The target is a TIR domain-containing protein from Methanotrichaceae, or possibly one domain of it.

Target sequence: MITKVYITHSEEDEPLARELAEALWRVGLESFVAIYRRARGISPGERVRFGIRHCDCVIALLTLDGVVSPRVNQEIGFAAGIDQLVIPLLEKEAELPVMIRHLKPITFSREGYSDALGEVILNMRDLTDLEWLKIKCPLCGEEMTQYLPPQELVERAVLAGTGLDTICTYCESALTLDPRTFKPIH

Starting minibinder sequence: MTVEERAERFARVMKRNLVLWGYLDDPATPLNLYRDEDGVFRSRDLPRAFRVEGDKAILPDALR

The two are predicted to dock like this:
Amino acid sequence: MITKVYITHSEEDEPLARELAEALWRVGLESFVAIYRRARGISPGERVRFGIRHCDCVIALLTLDGVVSPRVNQEIGFAAGIDQLVIPLLEKEAELPVMIRHLKPITFSREGYSDALGEVILNMRDLTDLEWLKIKCPLCGEEMTQYLPPQELVERAVLAGTGLDTICTYCESALTLDPRTFKPIH
Amino acid sequence: MTVEERAERFARVMKRNLVLWGYLDDPATPLNLYRDEDGVFRSRDLPRAFRVEGDKAILPDALR
């Protein structure tokens, strides 16, 4: 069962990693992002090893910057060494690091990042029981919780290029969600 | 609003969303919300129970 996801990314990719963490949060997954040199008395390597051990899988954000990051490569190496599940998100034209070159990545372009996030979520639904959808309502600001839409409905909406309609539990306003990431759109 | 009134409001919207997404066929049927001995709200039309804490509906993982 997957409930905790470690995200390894370069410093340059923090905005993309944040977007991924938010998408994971909306489907009830906790994400842990590498924080280096923040804790006094605990080395960066100790924080990374603890973080990866206590997560159920690792998502590697492998942009052109990520694939050459020493930090990302070290974290991938550790995750692979303890037989942790690694899910590569590989930017078009980047190459997989050697330790995980045998894996089939989720490939993306910057323009298609939402599609890649949708594929991550679909893979997570196949790997674990996701029950909850969490949404911050853009109108009232409340964080509402409800059931995930049926996967068949999600797939039809993606193919059709349409949103998913929902209603905020608190303000009762009609909302439209991106079917790939469940992010509210206006 | 009472706790019961807030719970009814939350459950009504949750049911509307279940109908929108095809989990339920008819929004017009009675909700039949009830509160168990532990203060948890349940309905046949809601697959999972919830609590009301202040102005929020809480869907505890341990309660199913």

All structures and binding effects here are model predictions, so experiments might show something different.

## Trial 1: W21->H

Is W21->H beneficial, detrimental or neutral?

Prediction: Beneficial. In the binder's first helix, W21 lies against target L133, Q146, L148, P149 and L153. Histidine keeps only P149 and L153 from that set, along with the hydrogen bond to the backbone of target D165. Binder L20 shifts from target I167 to D165. The smaller, more polar ring may suit this partly polar site, though the contacts alone do not explain the gain. This variant becomes the running best.

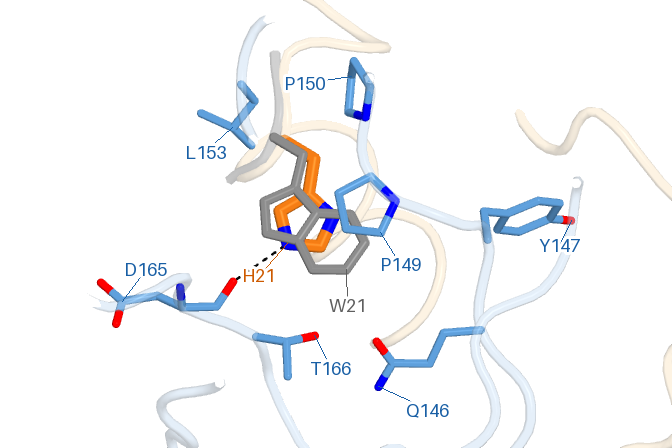
W21->H near target P149, L153 and D165, with the old side chain gray, the new one orange and target residues blue. Dashes in these pictures mark polar contacts in a single prediction; only those that persist from model to model count as bonds in the text.

## Trial 2: N17->Y

How does N17->Y fare against the running best?

Prediction: It fares far worse. N17, in the same helix, hydrogen-bonds to target T166 and the backbone of I167, and rests against I167. With tyrosine, no reliable binding arrangement emerges. The site probably depends on the size and hydrogen-bonding geometry of asparagine's amide. N17 stays.

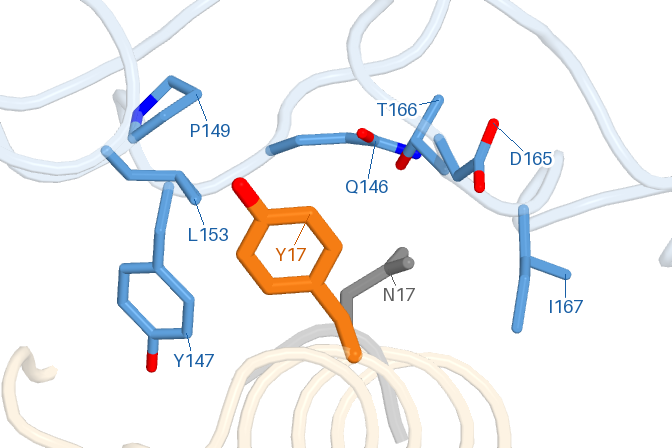
N17->Y with target Q146, T166 and I167.

## Trial 3: N17->S/L46->E

What is the net effect of N17->S/L46->E on modelled binding?

Prediction: A large net loss. Serine only grazes target Q146, T166 and I167, perhaps being too short to make asparagine's hydrogen bonds. In a binder loop, glutamate gives up L46's faint contact with target Y147. Binder H21 also trades target L153 and D165 for Q146, Y147 and T166. Position 17 is the likelier cause, but it is not isolated. Neither change is kept.

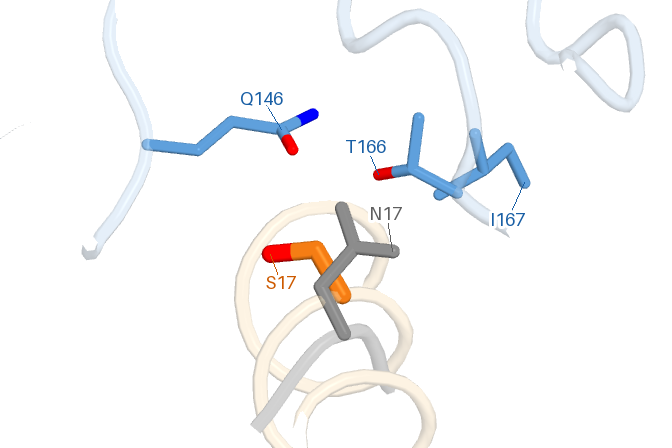
N17->S with target Q146, T166 and I167.

## Trial 4: A57->K/L59->V/D61->Y

If we make A57->K/L59->V/D61->Y, do we lose predicted affinity?

Prediction: Yes, it falls sharply. In the binder's fourth strand, position 57 loses its backbone hydrogen bond to target Y170, and valine at 59 no longer reaches target W132 and T145. Tyrosine in the following loop finds no lasting partner where D61 brushed target W132. Binder F10 also leaves target Y170. The strand seems to loosen its hold, and all three changes are dropped.

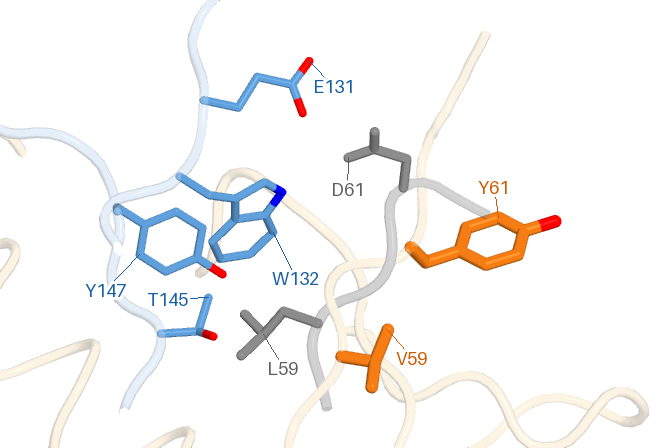
L59->V and D61->Y with target W132, T145 and Y147.

## Trial 5: H21->Q/R48->I

Which label fits H21->Q/R48->I: beneficial, detrimental or neutral?

Prediction: Neutral. Glutamine exchanges histidine's contacts for a hydrogen bond to the backbone of target Y147. In the binder's third strand, isoleucine gives up R48's salt bridge to target E131, its packing with W132 and Y147, and its backbone hydrogen bond to Y147. Binder P47 now bonds to Y147 through its own backbone, which may compensate. The running best is unchanged.

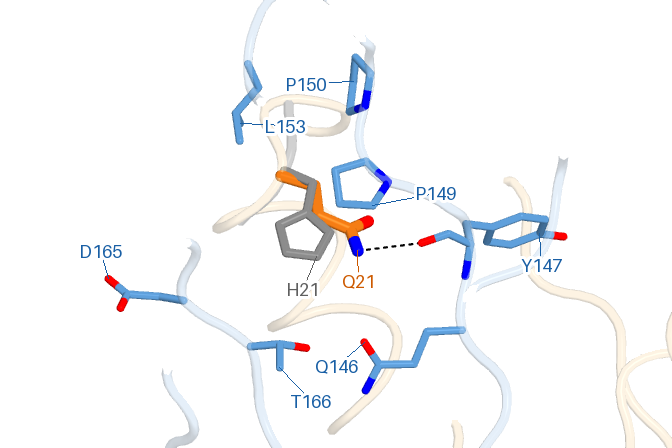
H21->Q with target Y147, P149, L153 and D165.

## Trial 6: R16->F

How does the R16->F variant compare with the running best?

Prediction: It does much worse. In the first helix, R16 lies along target I167 and forms a salt bridge with target E172. Phenylalanine retains only the I167 contact, and binder L20 loses touch with target T166. A rigid ring may fit poorly where a flexible chain lay. The change is discarded.

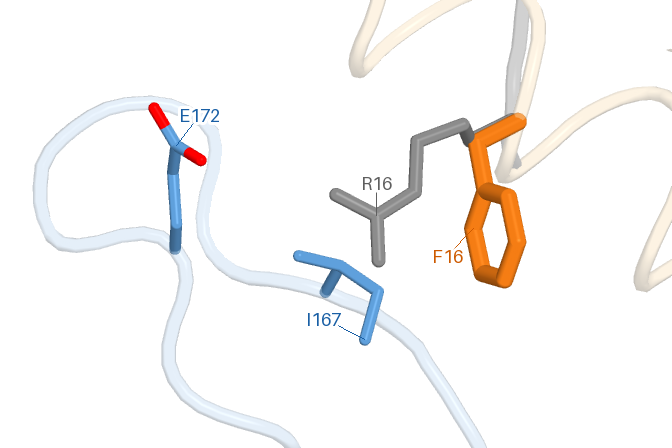
R16->F with target I167 and E172.

## Trial 7: R48->I/A57->L

What does R48->I/A57->L do to computed binding overall?

Prediction: It brings a net gain. Isoleucine again gives up R48's interactions and only skims target Y147. Leucine at 57 preserves the backbone hydrogen bond to target Y170 and adds packing against target T169, plausibly covering surface that alanine cannot reach. Binder M14 replaces L18 and P47 against target Y147, and binder L59 gains target Q146. The credit belongs to the pair, and both changes carry forward.

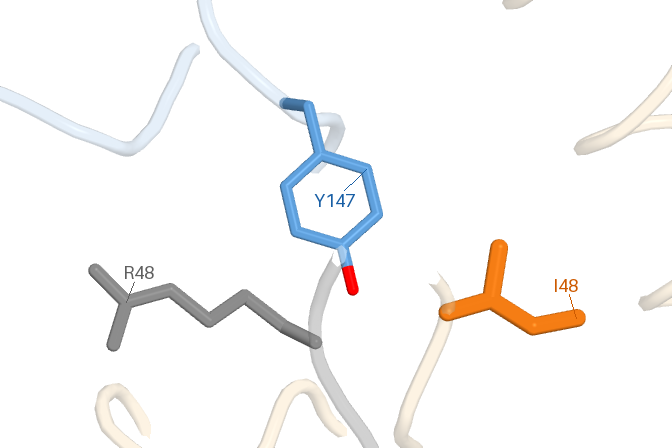
R48->I beside target Y147, with the old binder laid onto the new pose.

## Trial 8: D45->N/L57->A/D61->P

Does D45->N/L57->A/D61->P cost us predicted affinity?

Prediction: No, it is about the same. Binder loop position 45 has no lasting target contact in either form. Alanine at 57 loses target T169 but keeps the backbone bond to Y170. Proline at 61 weakens contact with target W132 while removing a negative charge near target E131. Relieved repulsion might offset the lost packing. The running best stays.

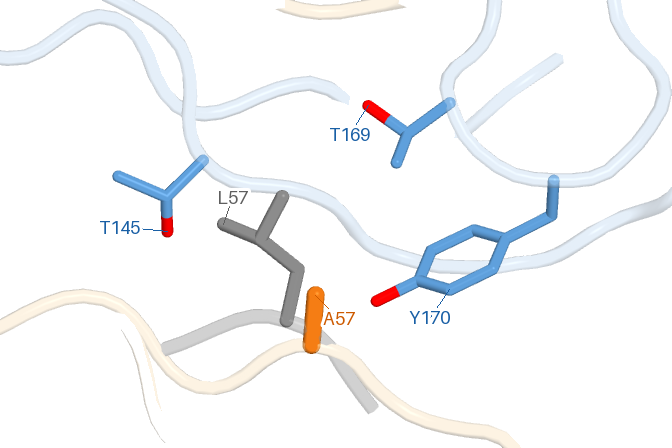
L57->A with target T145, T169 and Y170.

## Trial 9: N17->H/Y23->F/A49->M

Would you call N17->H/Y23->F/A49->M beneficial, detrimental or neutral?

Prediction: Strongly detrimental. Histidine at 17 still bonds to the backbone of target I167 and touches Q146, but loses the bond to T166. In the loop after the helix, phenylalanine lacks Y23's hydroxyl. It loses the hydrogen bond to the backbone of target L148 and contact with P149, keeping P150. In the third strand, position 49 loses a backbone bond to target Y147. These polar losses probably add up, and nothing is kept.

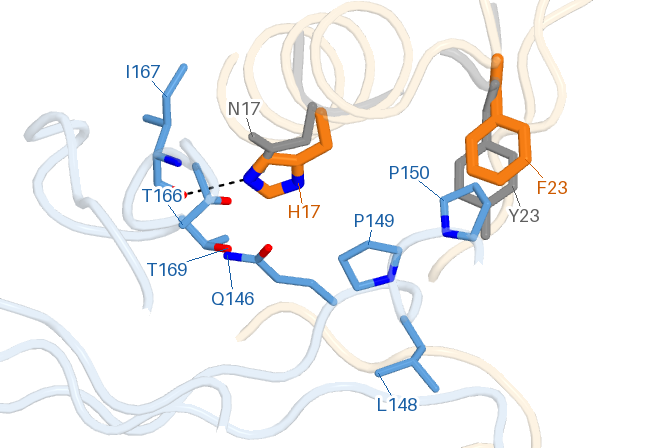
N17->H and Y23->F with target L148, P150, T166 and I167.

## Trial 10: N17->W/Y23->F/A49->F

How does N17->W/Y23->F/A49->F fare against the running best?

Prediction: It fares far worse. Tryptophan at 17 lies against target Y147 and makes neither of asparagine's hydrogen bonds. Binder F23 again holds only target P150, and binder F49 loses the backbone bond to target Y147. Added aromatic surface apparently cannot replace well-placed polar groups here. All three changes are dropped.

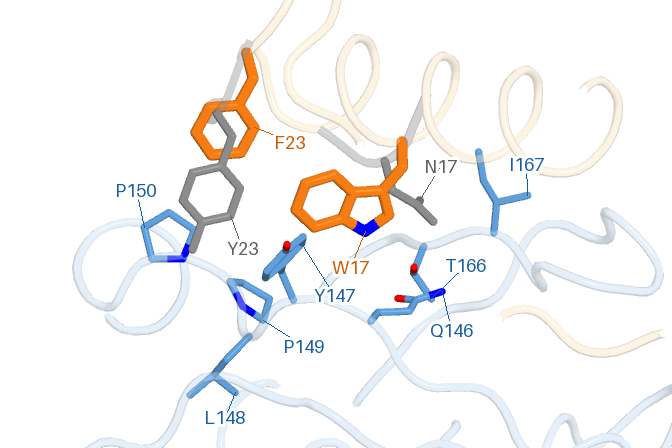
N17->W and Y23->F with target Y147, P150, T166 and I167.

## Trial 11: R16->M/K56->L

What is the net effect of R16->M/K56->L on predicted binding?

Prediction: Essentially none. Methionine at 16 stays against target I167, and leucine at 56, in the fourth strand, stays against target Y170. The salt bridges to target E172 and E142 both disappear, so they seem dispensable. This suggests that phenylalanine's shape mattered more than the lost charge in trial 6, although the surrounding design differs. The running best is retained.

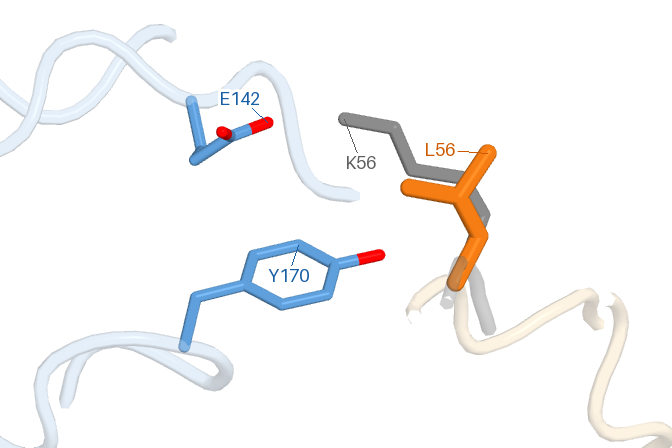
K56->L with target E142 and Y170.

## Trial 12: L20->V/H21->L/Y23->V

If we make L20->V/H21->L/Y23->V, do we lose modelled affinity?

Prediction: Yes, it falls. Valine at helix position 20 keeps target D165 but loses T166 and I167. Leucine at 21 keeps target P149 but loses L153 and the bond to D165. Valine at 23 merely brushes target P150. Shorter or nonpolar side chains seem to leave this end of the interface poorly anchored. None carries forward.

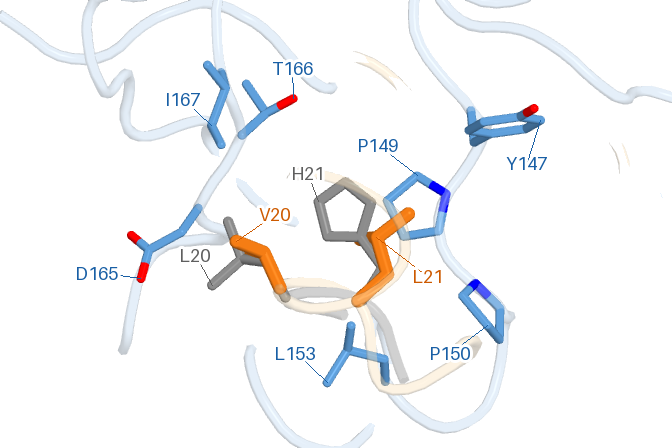
H21->L and L20->V with target P149, L153, D165 and I167.

## Trial 13: L57->F/L59->K/P60->L

Is L57->F/L59->K/P60->L beneficial, detrimental or neutral?

Prediction: Beneficial. Phenylalanine at 57 keeps the backbone bond to target Y170 and spreads across target M144, T169 and Y170. Lysine at 59 retains target W132, T145 and Q146 and adds Y147, probably using its long hydrocarbon stem. Leucine at loop position 60 lightly meets target W132 and Y147, where proline had no lasting contact. Broader packing is a plausible explanation, though no change is isolated. All three join the running best.

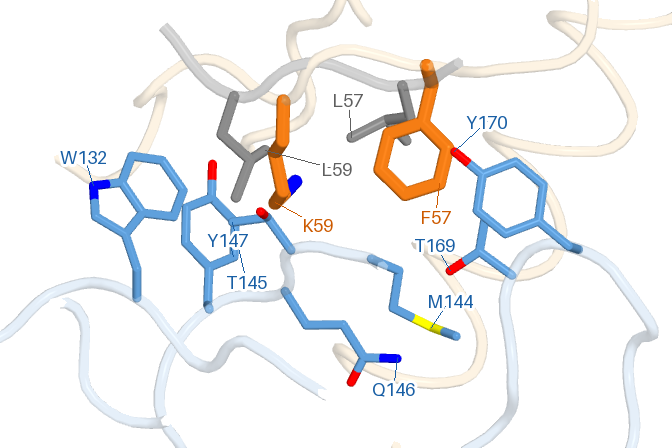
L59->K and L57->F with target W132, M144, Y147 and Y170.

## Trial 14: R9->L/L18->M/L20->M

How does the R9->L/L18->M/L20->M variant compare with the running best?

Prediction: It does much worse. Before these changes to the first helix, R9 forms a salt bridge with target E172, L18 rests on target Y147, and L20 covers target T166 and I167. The variant has no dependable modelled arrangement, so the cause cannot be traced. Leucine's inability to pair with E172 is one candidate. The changes are discarded.

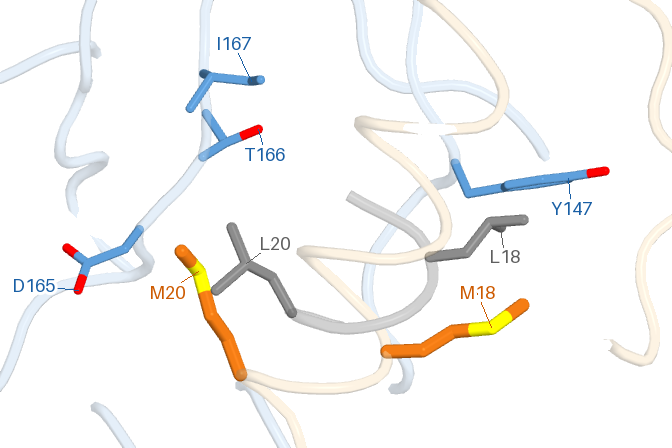
L20->M and L18->M with target Y147, T166 and I167.

## Trial 15: P47->T

What is the net effect of P47->T on computed binding?

Prediction: A large net loss. This binder loop position keeps its backbone hydrogen bond to target Y147, so its own contacts do not explain the result. Elsewhere, binder L20 loses target I167, binder K56 loses packing with target Y170, and binder A62 loses its backbone bond to target Y147. Proline's rigidity may help hold the binder in shape. P47 stays.

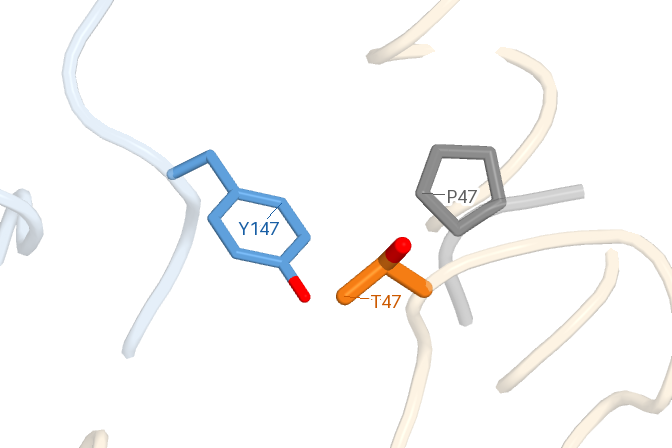
P47->T beside target Y147.

## What the predictions favor

The overall best design comes from trial 13 and carries W21->H/R48->I/A57->F/L59->K/P60->L. It is predicted to bind far better than the start, with a confidently modelled interface.

Final sequence: MTVEERAERFARVMKRNLVLHGYLDDPATPLNLYRDEDGVFRSRDLPIAFRVEGDKFIKLDALR

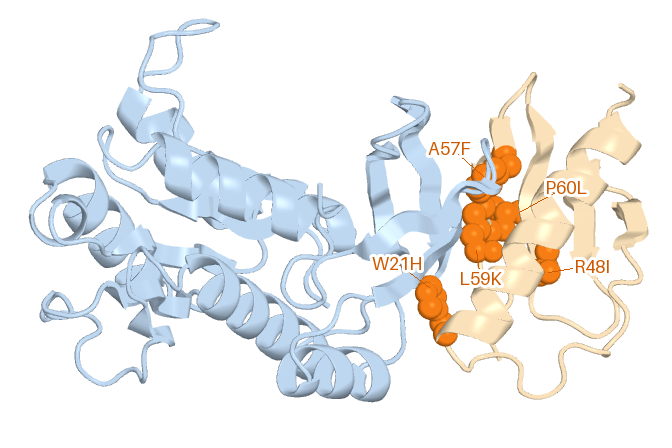
The final complex, with the target pale blue, the binder pale orange and side chains that differ from the start as orange spheres.

Along the binder's first helix, the predictions favor asparagine at 17 for hydrogen bonds to target T166 and I167, and histidine over tryptophan at 21. Nonpolar F10, V13, M14, L18 and L20 cover target Y147 and the stretch from T166 to Y170. Binder R9 pairs with target E172, and binder Y23 bonds to the backbone of target L148, though neither is tested alone. Position 16 appears to suit a flexible chain, charged or not.

In the fourth strand, they favor a large nonpolar side chain at 57, with its backbone bond to target Y170 intact, and a long side chain at 59 reaching target W132 and Y147. The salt bridges from binder positions 16, 48 and 56 appear optional.

The changes to avoid are replacing N17 or P47, putting phenylalanine at 16 and, less certainly, removing Y23's hydroxyl or shortening the side chains at 20 and 59.